A nanobody against a polysaccharide deacetylase from Thermobaculum terrenum

The site on this Thermobaculum terrenum polysaccharide deacetylase posed a problem of mixed chemistry. Its helices and loops set hydrophobic side chains beside acidic and basic ones, so a binder had to cover nonpolar surface without depriving nearby charges of water or a partner. All structures and outcomes here were computed from modelled interfaces, not measured.

Target sequence: MHSYKWFIALPAGIIIAHALPAVSRLGMGGLLFPVIRRVDSSDSVVLTFDDGPDVYTVKILDVLSRYDTKAVFFVVGEQVERHPNLLREVVAAGHEIGIHGYRHVSHLLRAPLTTIEDVRRCKVIIEDTTGVSPRYIRPPYGVFSLASWVESVRQGWMRVLWSRWGKDWMPEATPLQIAQNIGTPEAGDIILLHDSDRYSYPGAPLRTIEAIPIILQHIADKGMHTTLLCDLV

Starting nanobody: QVQLQESGGGLVQAGGSLRLSCVASGRSIDELIMVWFRQAPGKERKFVAAIVRDDTKYAESVKGRFTISRDNAKNTVHLQMNSLKPEDTAVYYCHSLELGGFSDYWGKGTQVTVSS

Backbone model:
């Protein structure tokens, strides 16, 4: 007489294993599935932008240049396909590029092989467009699956989340509210903003653009500066 | 200072077409991000389309029906609106973000009315 508990235990174990790296968003989950939420620095912060490139990225680059500031852009492969020249501008301006997936879909909602192919496809289009191999990954919504976490290890990508965010995707966020949501930055913070509204409220990056000078002033008021991830590893 | 003037609005039947224009003065449109917004009565102003240099972006509700373009010789941005629906009825505003500065500018708007 065959035991039916193997049929139940195997599918449940696969579902649990698939979702387990998502605990890296929790404090204790980082022990099992290490991610970078902060960097080791005494006087700098890292400014990051998700979901680009987009038409708004051009103005963000202009503002960053005026403040002599560099940032890390976690790009979506679909957006690179739409705006290859804008991604080349990001690289030419001295910013870093990270992987945000080819499509902006939670890795928890996708099959393992589809997820692996998705992040690899994003790497390929970044390299084909810019000649630069990305060294960082941030999954959509900040959530890894087992497949995306393991693939990041296999590829040697640093898994980068954030310690502060503007919540700049919210429909009614003002530039001041975006800066207030970040709060008072501390040395070693990784700050999350967005340079595209493709997956959020239309026009949201217009408010993000206005918030950047406020955020940079708060950083400067603390005697800090922005830096790239490559300078801290 | 940049000044923006919209034109080309009007009344059109559903399924029809209109072409909006926004003429900029004071700066070259090469130095601007040009954006179309629309506002239906009693509603919030909503993004429609944007252009910077040769890169374009569209709201999902208009993708495939609207085309934004520029004419550098006339310092003008156009919005070609095809397959118009009653839901497209709004005042359409031209908006610009200055590159190399922090100023933004708004036109006075042009009314588009799509009848069934």
């Amino acid at each position: 007489m065959h035991s039916y508990k193997w049929f139940i235990a195997l599918p449940a174990g696969i579902i649990i294993a698939h979702a387990l790296p998502a605990v890296s968003r929790l404090g204790m989950g980082g022990l099992l599935f290490p991610v970078i939420r902060r960097v080791d620095s005494s006087d700098s912060v890292v400014l990051t932008f998700d979901d680009g490139p987009d038409v708004y990225t051009v103005k963000i680059l202009d503002v960053l240049s005026r403040y002599d500031t560099k940032a890390v852009f976690f790009v979506v492969g679909e957006q690179v396909e739409r705006h290859p020249n804008l991604l080349r501008e990001v690289v030419a301006a001295g910013h870093e590029i990270g992987i945000h997936g080819y499509r902006h879909v939670s890795h928890l909602l996708r099959a393992p092989l589809t997820t692996i192919e998705d992040v690899r496809r994003c790497k390929v289009i970044i390299e084909d467009t810019t000649g630069v191999s990305p060294r960082y990954i941030r999954p959509p919504y900040g959530v890894f699956s087992l497949a995306s976490w393991v693939e990041s290890v296999r590829q040697g990508w640093m898994r980068v989340l954030w310690s502060r965010w503007g919540k700049d995707w919210m429909p009614e966020a003002t530039p001041l509210q975006i800066a207030q949501n970040i709060g008072t930055p501390e040395a070693g913070d990784i700050i999350l903003l967005h340079d595209s509204d493709r997956y959020s409220y239309p026009g949201a990056p217009l408010r993000t653009i206005e918030a950047i000078p406020i955020i940079l002033q708060h950083i400067a008021d603390k005697g800090m500066h922005t830096t790239l991830l490559c300078d801290l590893v | 200072q940049v000044q923006l003037q919209e034109s080309g609005g009007g009344l059109v039947q559903a399924g029809g077409s209109l072409r909006l224009s926004c003429v900029a003065s004071g700066r070259s449109i090469d130095e601007l991000i040009m954006v179309w917004f629309r506002q239906a009565p009693g509603k919030e102003r909503k993004f429609v389309a944007a252009i910077v240099r040769d890169d374009t972006k569209y709201a999902e509700s208009v993708k495939g029906r609207f085309t934004i373009s520029r004419d550098n010789a006339k310092n003008t941005v156009h919005l070609q609106m095809n397959s118009l629906k009653p839901e497209d009825t709004a005042v359409y505003y031209c908006h610009s973000l200055e590159l190399g500065g922090f100023s933004d500018y708004w036109g006075k708007g042009t009314q588009v009315t799509v009848s069934s």

Residues are numbered sequentially along each chain, not by an antibody scheme; CDR1, CDR2 and CDR3 are the nanobody's variable loops. Every mutation was in the nanobody, and each mutant was built on and compared with the baseline, the best design up to that point.

Mutant 1 had isoleucine in place of Leu97 and valine in place of Leu99, both in CDR3. The leucines had rested against target Leu206 and against target Val58 and Lys59, respectively. The mutant ranked lower and was dropped. It had no reliable modelled pose. Both replacements branch next to the backbone and may have fitted poorly, but their effects could not be separated.

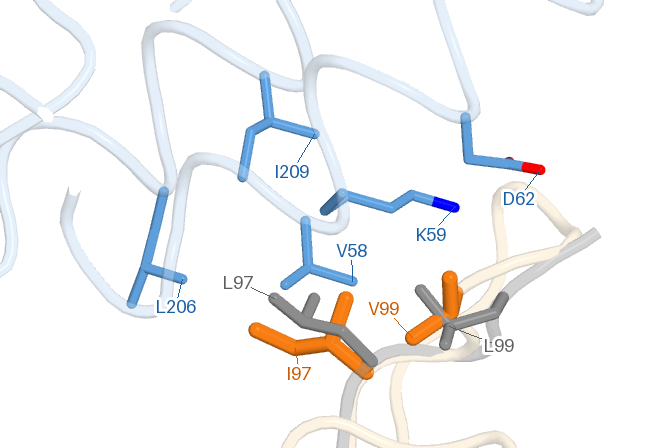
Isoleucine for Leu97 and valine for Leu99 near target Val58, Lys59 and Leu206, with old side chains gray, new ones orange and target residues blue. Here and below, any dashes link polar atoms that lie close in one sampled model; only those that persist from model to model count as bonds in the text.

Mutant 2 had asparagine in place of Phe102, whose ring lay in CDR3 against target Val63, Arg66, Tyr67 and Pro213. The ranking was essentially unchanged, and the baseline stayed. Asn102 hydrogen-bonded to Arg66, which perhaps compensated for the lost packing.

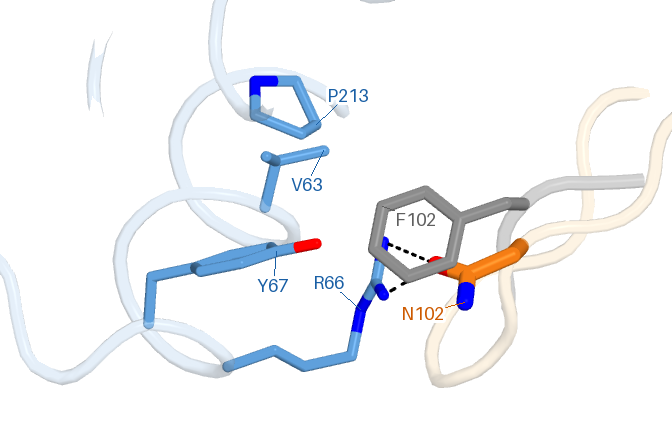
Asparagine for Phe102, with target Val63, Arg66, Tyr67 and Pro213.

Mutant 3 had serine in place of Ile33, a CDR1 residue that leaned on target Lys59. It was strongly disfavored by the calculation and was discarded. No dependable pose emerged. Lysine's long hydrocarbon stem offers a nonpolar surface, which small, polar serine probably could not cover.

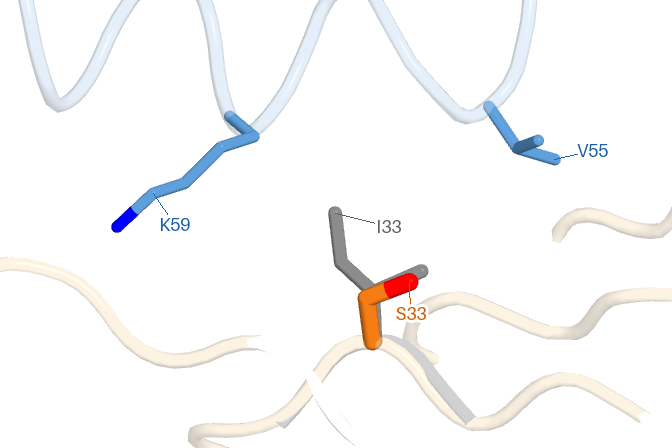
Serine for Ile33, overlaid on the baseline pose near target Val55 and Lys59.

Mutant 4 had serine in place of Thr56 in CDR2, where the threonine only grazed target Val55 and His83. It ranked about level with the baseline and was not kept. Serine brushed the same residues, suggesting that threonine's extra methyl group contributed little.

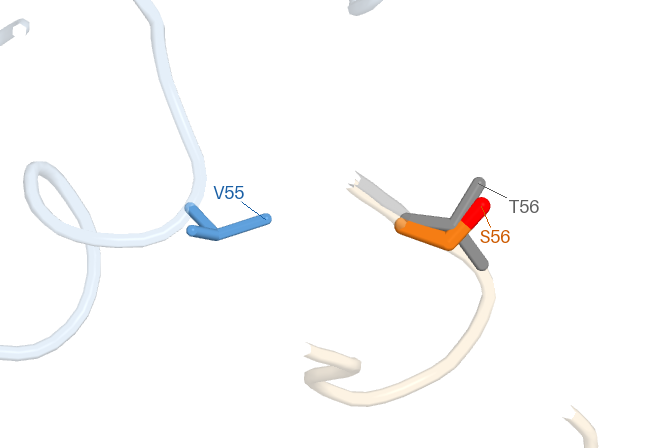
Serine for Thr56, beside target Val55.

Mutant 5 had phenylalanine in place of both Leu97 and Leu99, the CDR3 residues covering target Leu206, Val58 and Lys59. The ranking hardly moved, and the baseline remained. The pose, however, was different: Phe97 met target Ala19, Ala22, Val23 and Leu108, while Phe99 met target Tyr141 and Trp165. The rings had found another hydrophobic surface, so the tie was no evidence that they suited the original site.

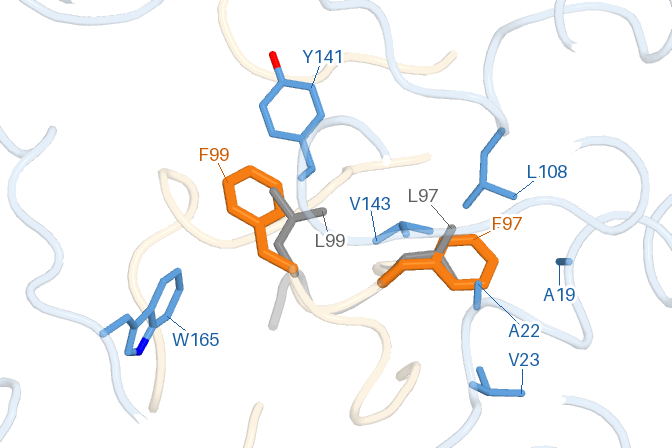
Phenylalanine for Leu97 and Leu99, with the old binder overlaid on the mutant's pose near target Ala19, Val23, Leu108, Tyr141 and Trp165.

Mutant 6 had proline in place of Leu99, the CDR3 contact with target Val58 and Lys59. It underperformed in silico and was set aside. The model gave no trustworthy pose. Proline has less reach and restricts the backbone, so it may have disturbed both the packing and the neighboring main-chain hydrogen bonds.

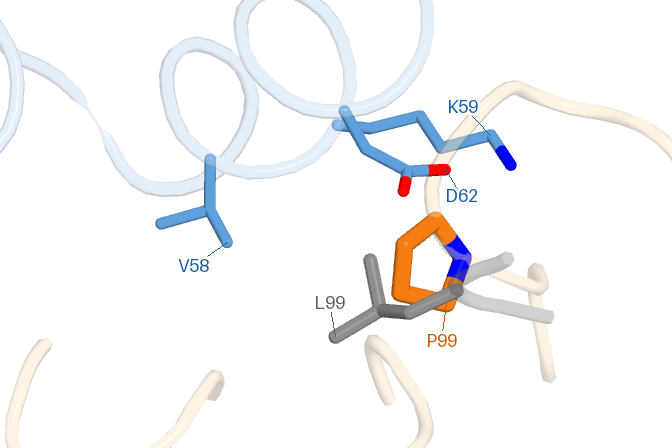
Proline for Leu99, overlaid on the baseline pose near target Val58, Lys59 and Asp62.

Mutant 7 had leucine in place of Ile33, the CDR1 side chain against target Lys59. The modelled interaction got much stronger, and this became the baseline. Leu33 itself made only light contact with target Val55, Lys59 and Leu206. Elsewhere, framework Phe47 gained packing on target Tyr56 and Gly203, and Leu97 reached target Ile209. Nanobody Glu44 lost its hydrogen bond to target Tyr201, and Lys57 its packing on target Tyr56. Moving the side-chain branch outward may have let the surrounding hydrophobic surfaces settle together.

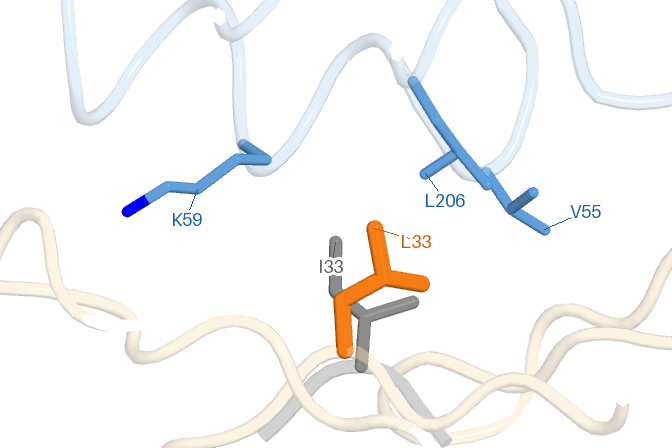
Leucine for Ile33, with target Val55, Lys59 and Leu206.

Mutant 8 had glycine in place of Asp54 in CDR2, and serine in place of Gly101 and asparagine in place of Phe102 in CDR3. Nanobody Asp54 had no lasting target contact, the Gly101 backbone hydrogen-bonded to target Lys59, and Phe102 lay against target Val63, Arg66 and Tyr67. The mutant ranked higher, and all three mutations were carried forward. Gly54 also lacked a steady contact, Ser101 made backbone hydrogen bonds to Lys59 and Arg66, and Asn102 hydrogen-bonded to Arg66 and Tyr67. Leu33 gained packing on target Tyr56, while Gly100 lost its backbone bond to Arg66. The reorganized polar network may have helped, but no single mutation could be credited, and Asn102 alone had been neutral on an earlier baseline.

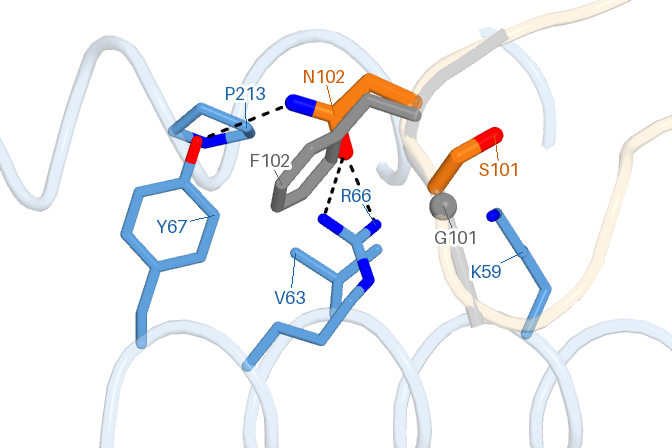
Serine for Gly101 and asparagine for Phe102, with target Lys59, Val63, Arg66 and Tyr67.

Mutant 9 had aspartate in place of Lys57 in CDR2. The lysine formed salt bridges with target Asp54 and Asp197 and touched target Val55. The calculation showed no clear preference, so the baseline stood. Asp57 sat near those same two acids, but kept the Val55 contact, hydrogen-bonded to target Tyr56 and formed a salt bridge with target Arg198. The new partners plausibly offset the repulsion.

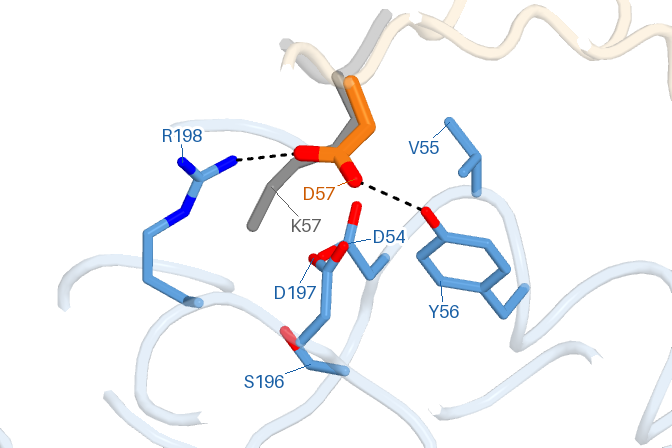
Aspartate for Lys57, with target Asp54, Tyr56, Asp197 and Arg198.

Mutant 10 had aspartate in place of Ser101 and tryptophan in place of Asn102. These CDR3 residues had hydrogen-bonded to target Lys59, Arg66 and Tyr67. The pair was computed to be highly unfavorable and was dropped. No convincing pose remained. Added charge or a bulky double ring might have disrupted the bonding network, though neither was tested alone.

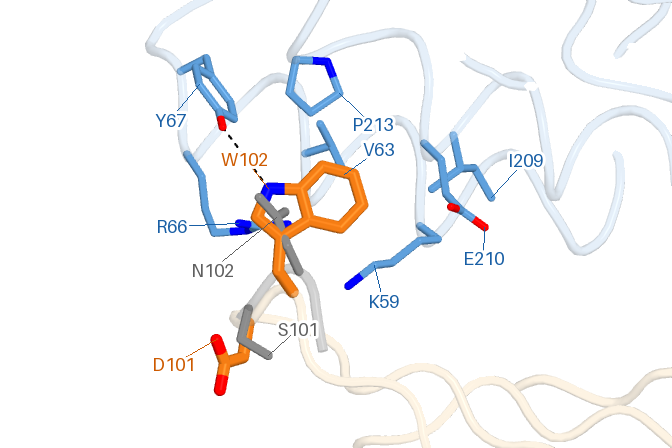
Aspartate for Ser101 and tryptophan for Asn102, with target Lys59, Arg66, Tyr67 and Glu210.

Mutant 11 had aspartate in place of Lys57 and threonine in place of Asp104. Lys57 paired with target Asp54 and Asp197, while Asp104, in CDR3, sat near the like charge of target Glu210. The mutant outperformed the baseline in silico and replaced it. Asp57, still near the two acids, touched target Val55 and Tyr56 and hydrogen-bonded to the latter, while Leu33 lost its packing on Tyr56. Thr104 made no persistent contact. Since Asp57 alone had been neutral, relief of the repulsion with Glu210 was the likeliest explanation, although Thr104 was never tried without Asp57.

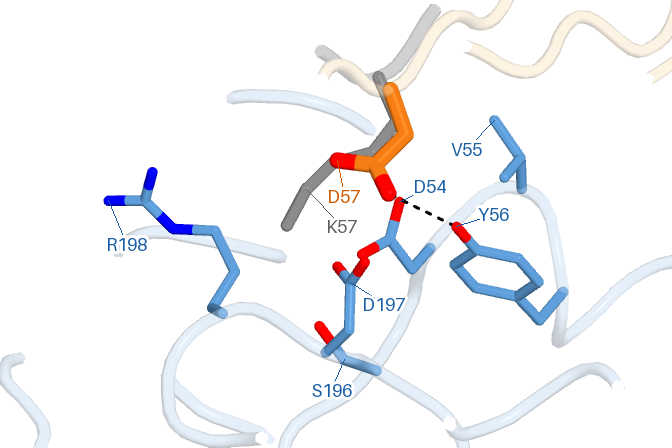
Aspartate for Lys57, with target Asp54, Val55, Tyr56 and Asp197.

Mutant 12 had methionine in place of Leu99, which nestled in CDR3 against target Val58, Lys59 and Asp62. The modelled interaction got far weaker, and the baseline was retained. The model could not place the mutant reliably. Methionine is also hydrophobic, but longer, unbranched and more flexible, suggesting that shape mattered here as well as hydrophobicity.

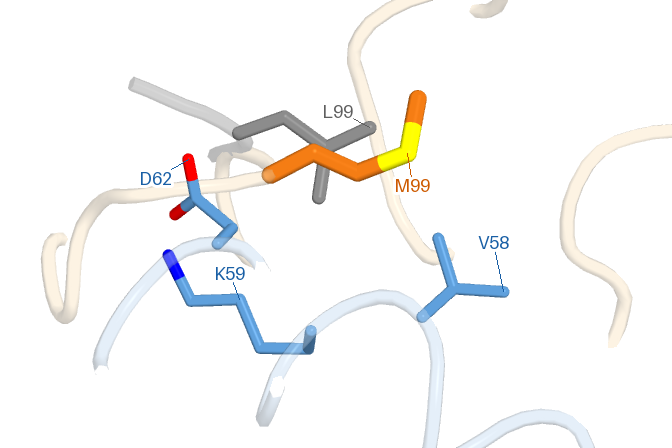
Methionine for Leu99, overlaid on the baseline pose near target Val58, Lys59 and Asp62.

Mutant 13 had isoleucine in place of Leu33, leucine in place of Asp55, and isoleucine in place of Ser101. Leu33 skimmed target Val55, Tyr56, Lys59 and Leu206. Asp55, in CDR2, hydrogen-bonded to target His83 and touched target Leu86, and the Ser101 backbone bonded to target Lys59 and Arg66. The mutant ranked far lower and was discarded. It had no credible pose. It reversed an earlier favored mutation, removed a hydrogen-bonding side chain and added bulk to CDR3, any of which could have contributed.

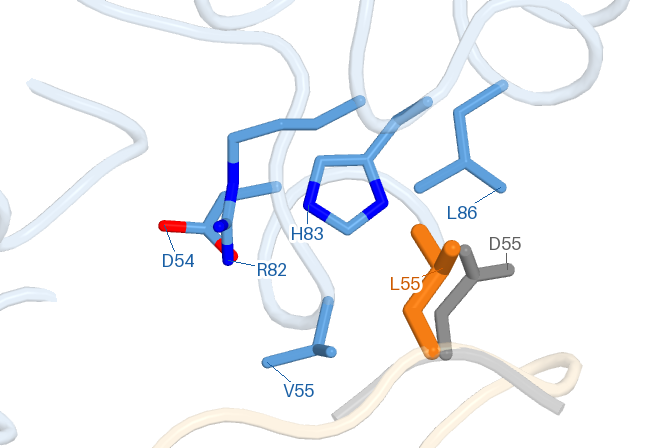
Leucine for Asp55, overlaid on the baseline pose near target Arg82, His83 and Leu86.

Mutant 14 had aspartate in place of Leu33, the CDR1 residue lightly touching target Val55, Tyr56, Lys59 and Leu206. The calculation strongly disfavored it, leaving the baseline in place. No reliable pose was found. Despite the nearby lysine, a carboxylate was probably costly to shield from water in this largely nonpolar setting, consistent with serine's poor showing here.

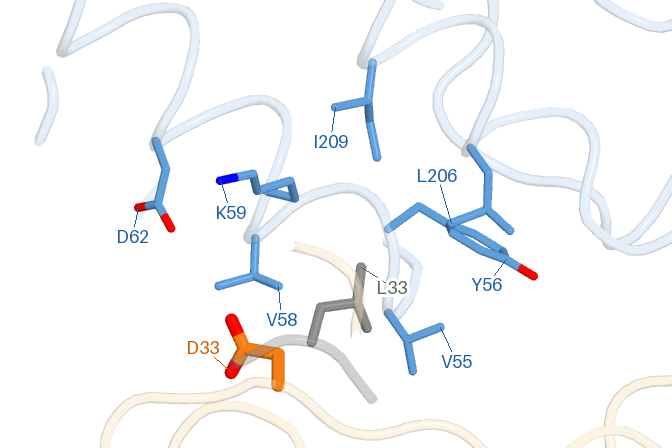
Aspartate for Leu33, with target Val55, Tyr56, Lys59 and Leu206.

Mutant 15 had methionine in place of Val52, leucine in place of Asp55, and aspartate in place of Leu99. Val52, in CDR2, lay against target Val55 and Val58; Asp55 met target His83 and Leu86; and Leu99 covered target Val58, Lys59 and Asp62. The mutant underperformed badly in silico and was not kept. Its pose was uncertain. Putting an acid near Asp62 was one plausible cause, but crowding by Met52 or loss of the His83 hydrogen bond could also have mattered.

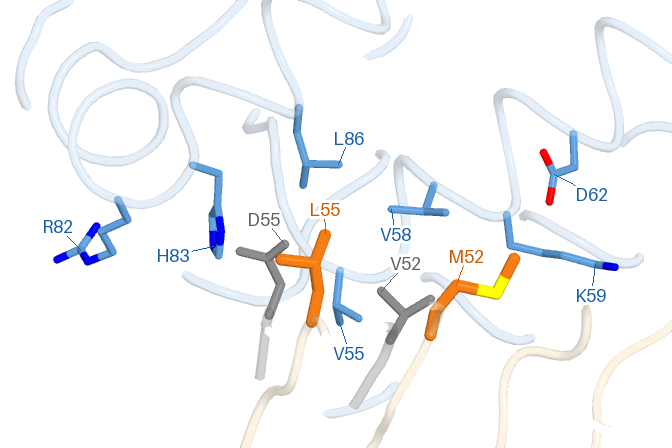
Methionine for Val52 and leucine for Asp55, with target Val55, Val58, His83 and Leu86.

The best design overall was mutant 11, which carried Leu33, Gly54, Asp57, Ser101, Asn102 and Thr104. It ranked far above the starting nanobody and had a confidently predicted interface.

Final nanobody: QVQLQESGGGLVQAGGSLRLSCVASGRSIDELLMVWFRQAPGKERKFVAAIVRGDTDYAESVKGRFTISRDNAKNTVHLQMNSLKPEDTAVYYCHSLELGSNSTYWGKGTQVTVSS

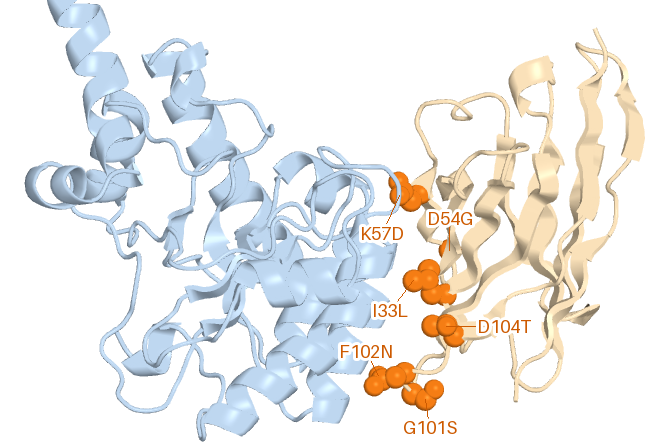
The whole final complex, with the target pale blue, the nanobody pale orange and side chains that differ from the start shown as orange spheres.

For this target, the predictions favored a closely fitted hydrophobic center. Nanobody Val35, Phe37, Phe47 and Leu97 gathered around target Leu206, while Val52 and Leu99 covered target Val58. Leucine was the best residue tried at position 33, despite its light contacts, and no replacement for Leu99 improved the ranking.

Around that center, the predictions favored polar partners. The backbone of nanobody residues 98 to 101 bonded to target Lys59, Asp62 and Arg66, and Asn102 to target Arg66 and Tyr67. Nanobody Arg53 paired with target Glu89, and Asp55 with target His83, though neither was tested alone. Position 57 accepted lysine or aspartate, and a neutral residue seemed preferable at 104, near target Glu210.

The predictions argued against serine or aspartate at position 33 and proline or methionine at 99. Less certainly, because those mutations came in groups, they also argued against leucine at 55 and against added charge or bulk at 101 and 102.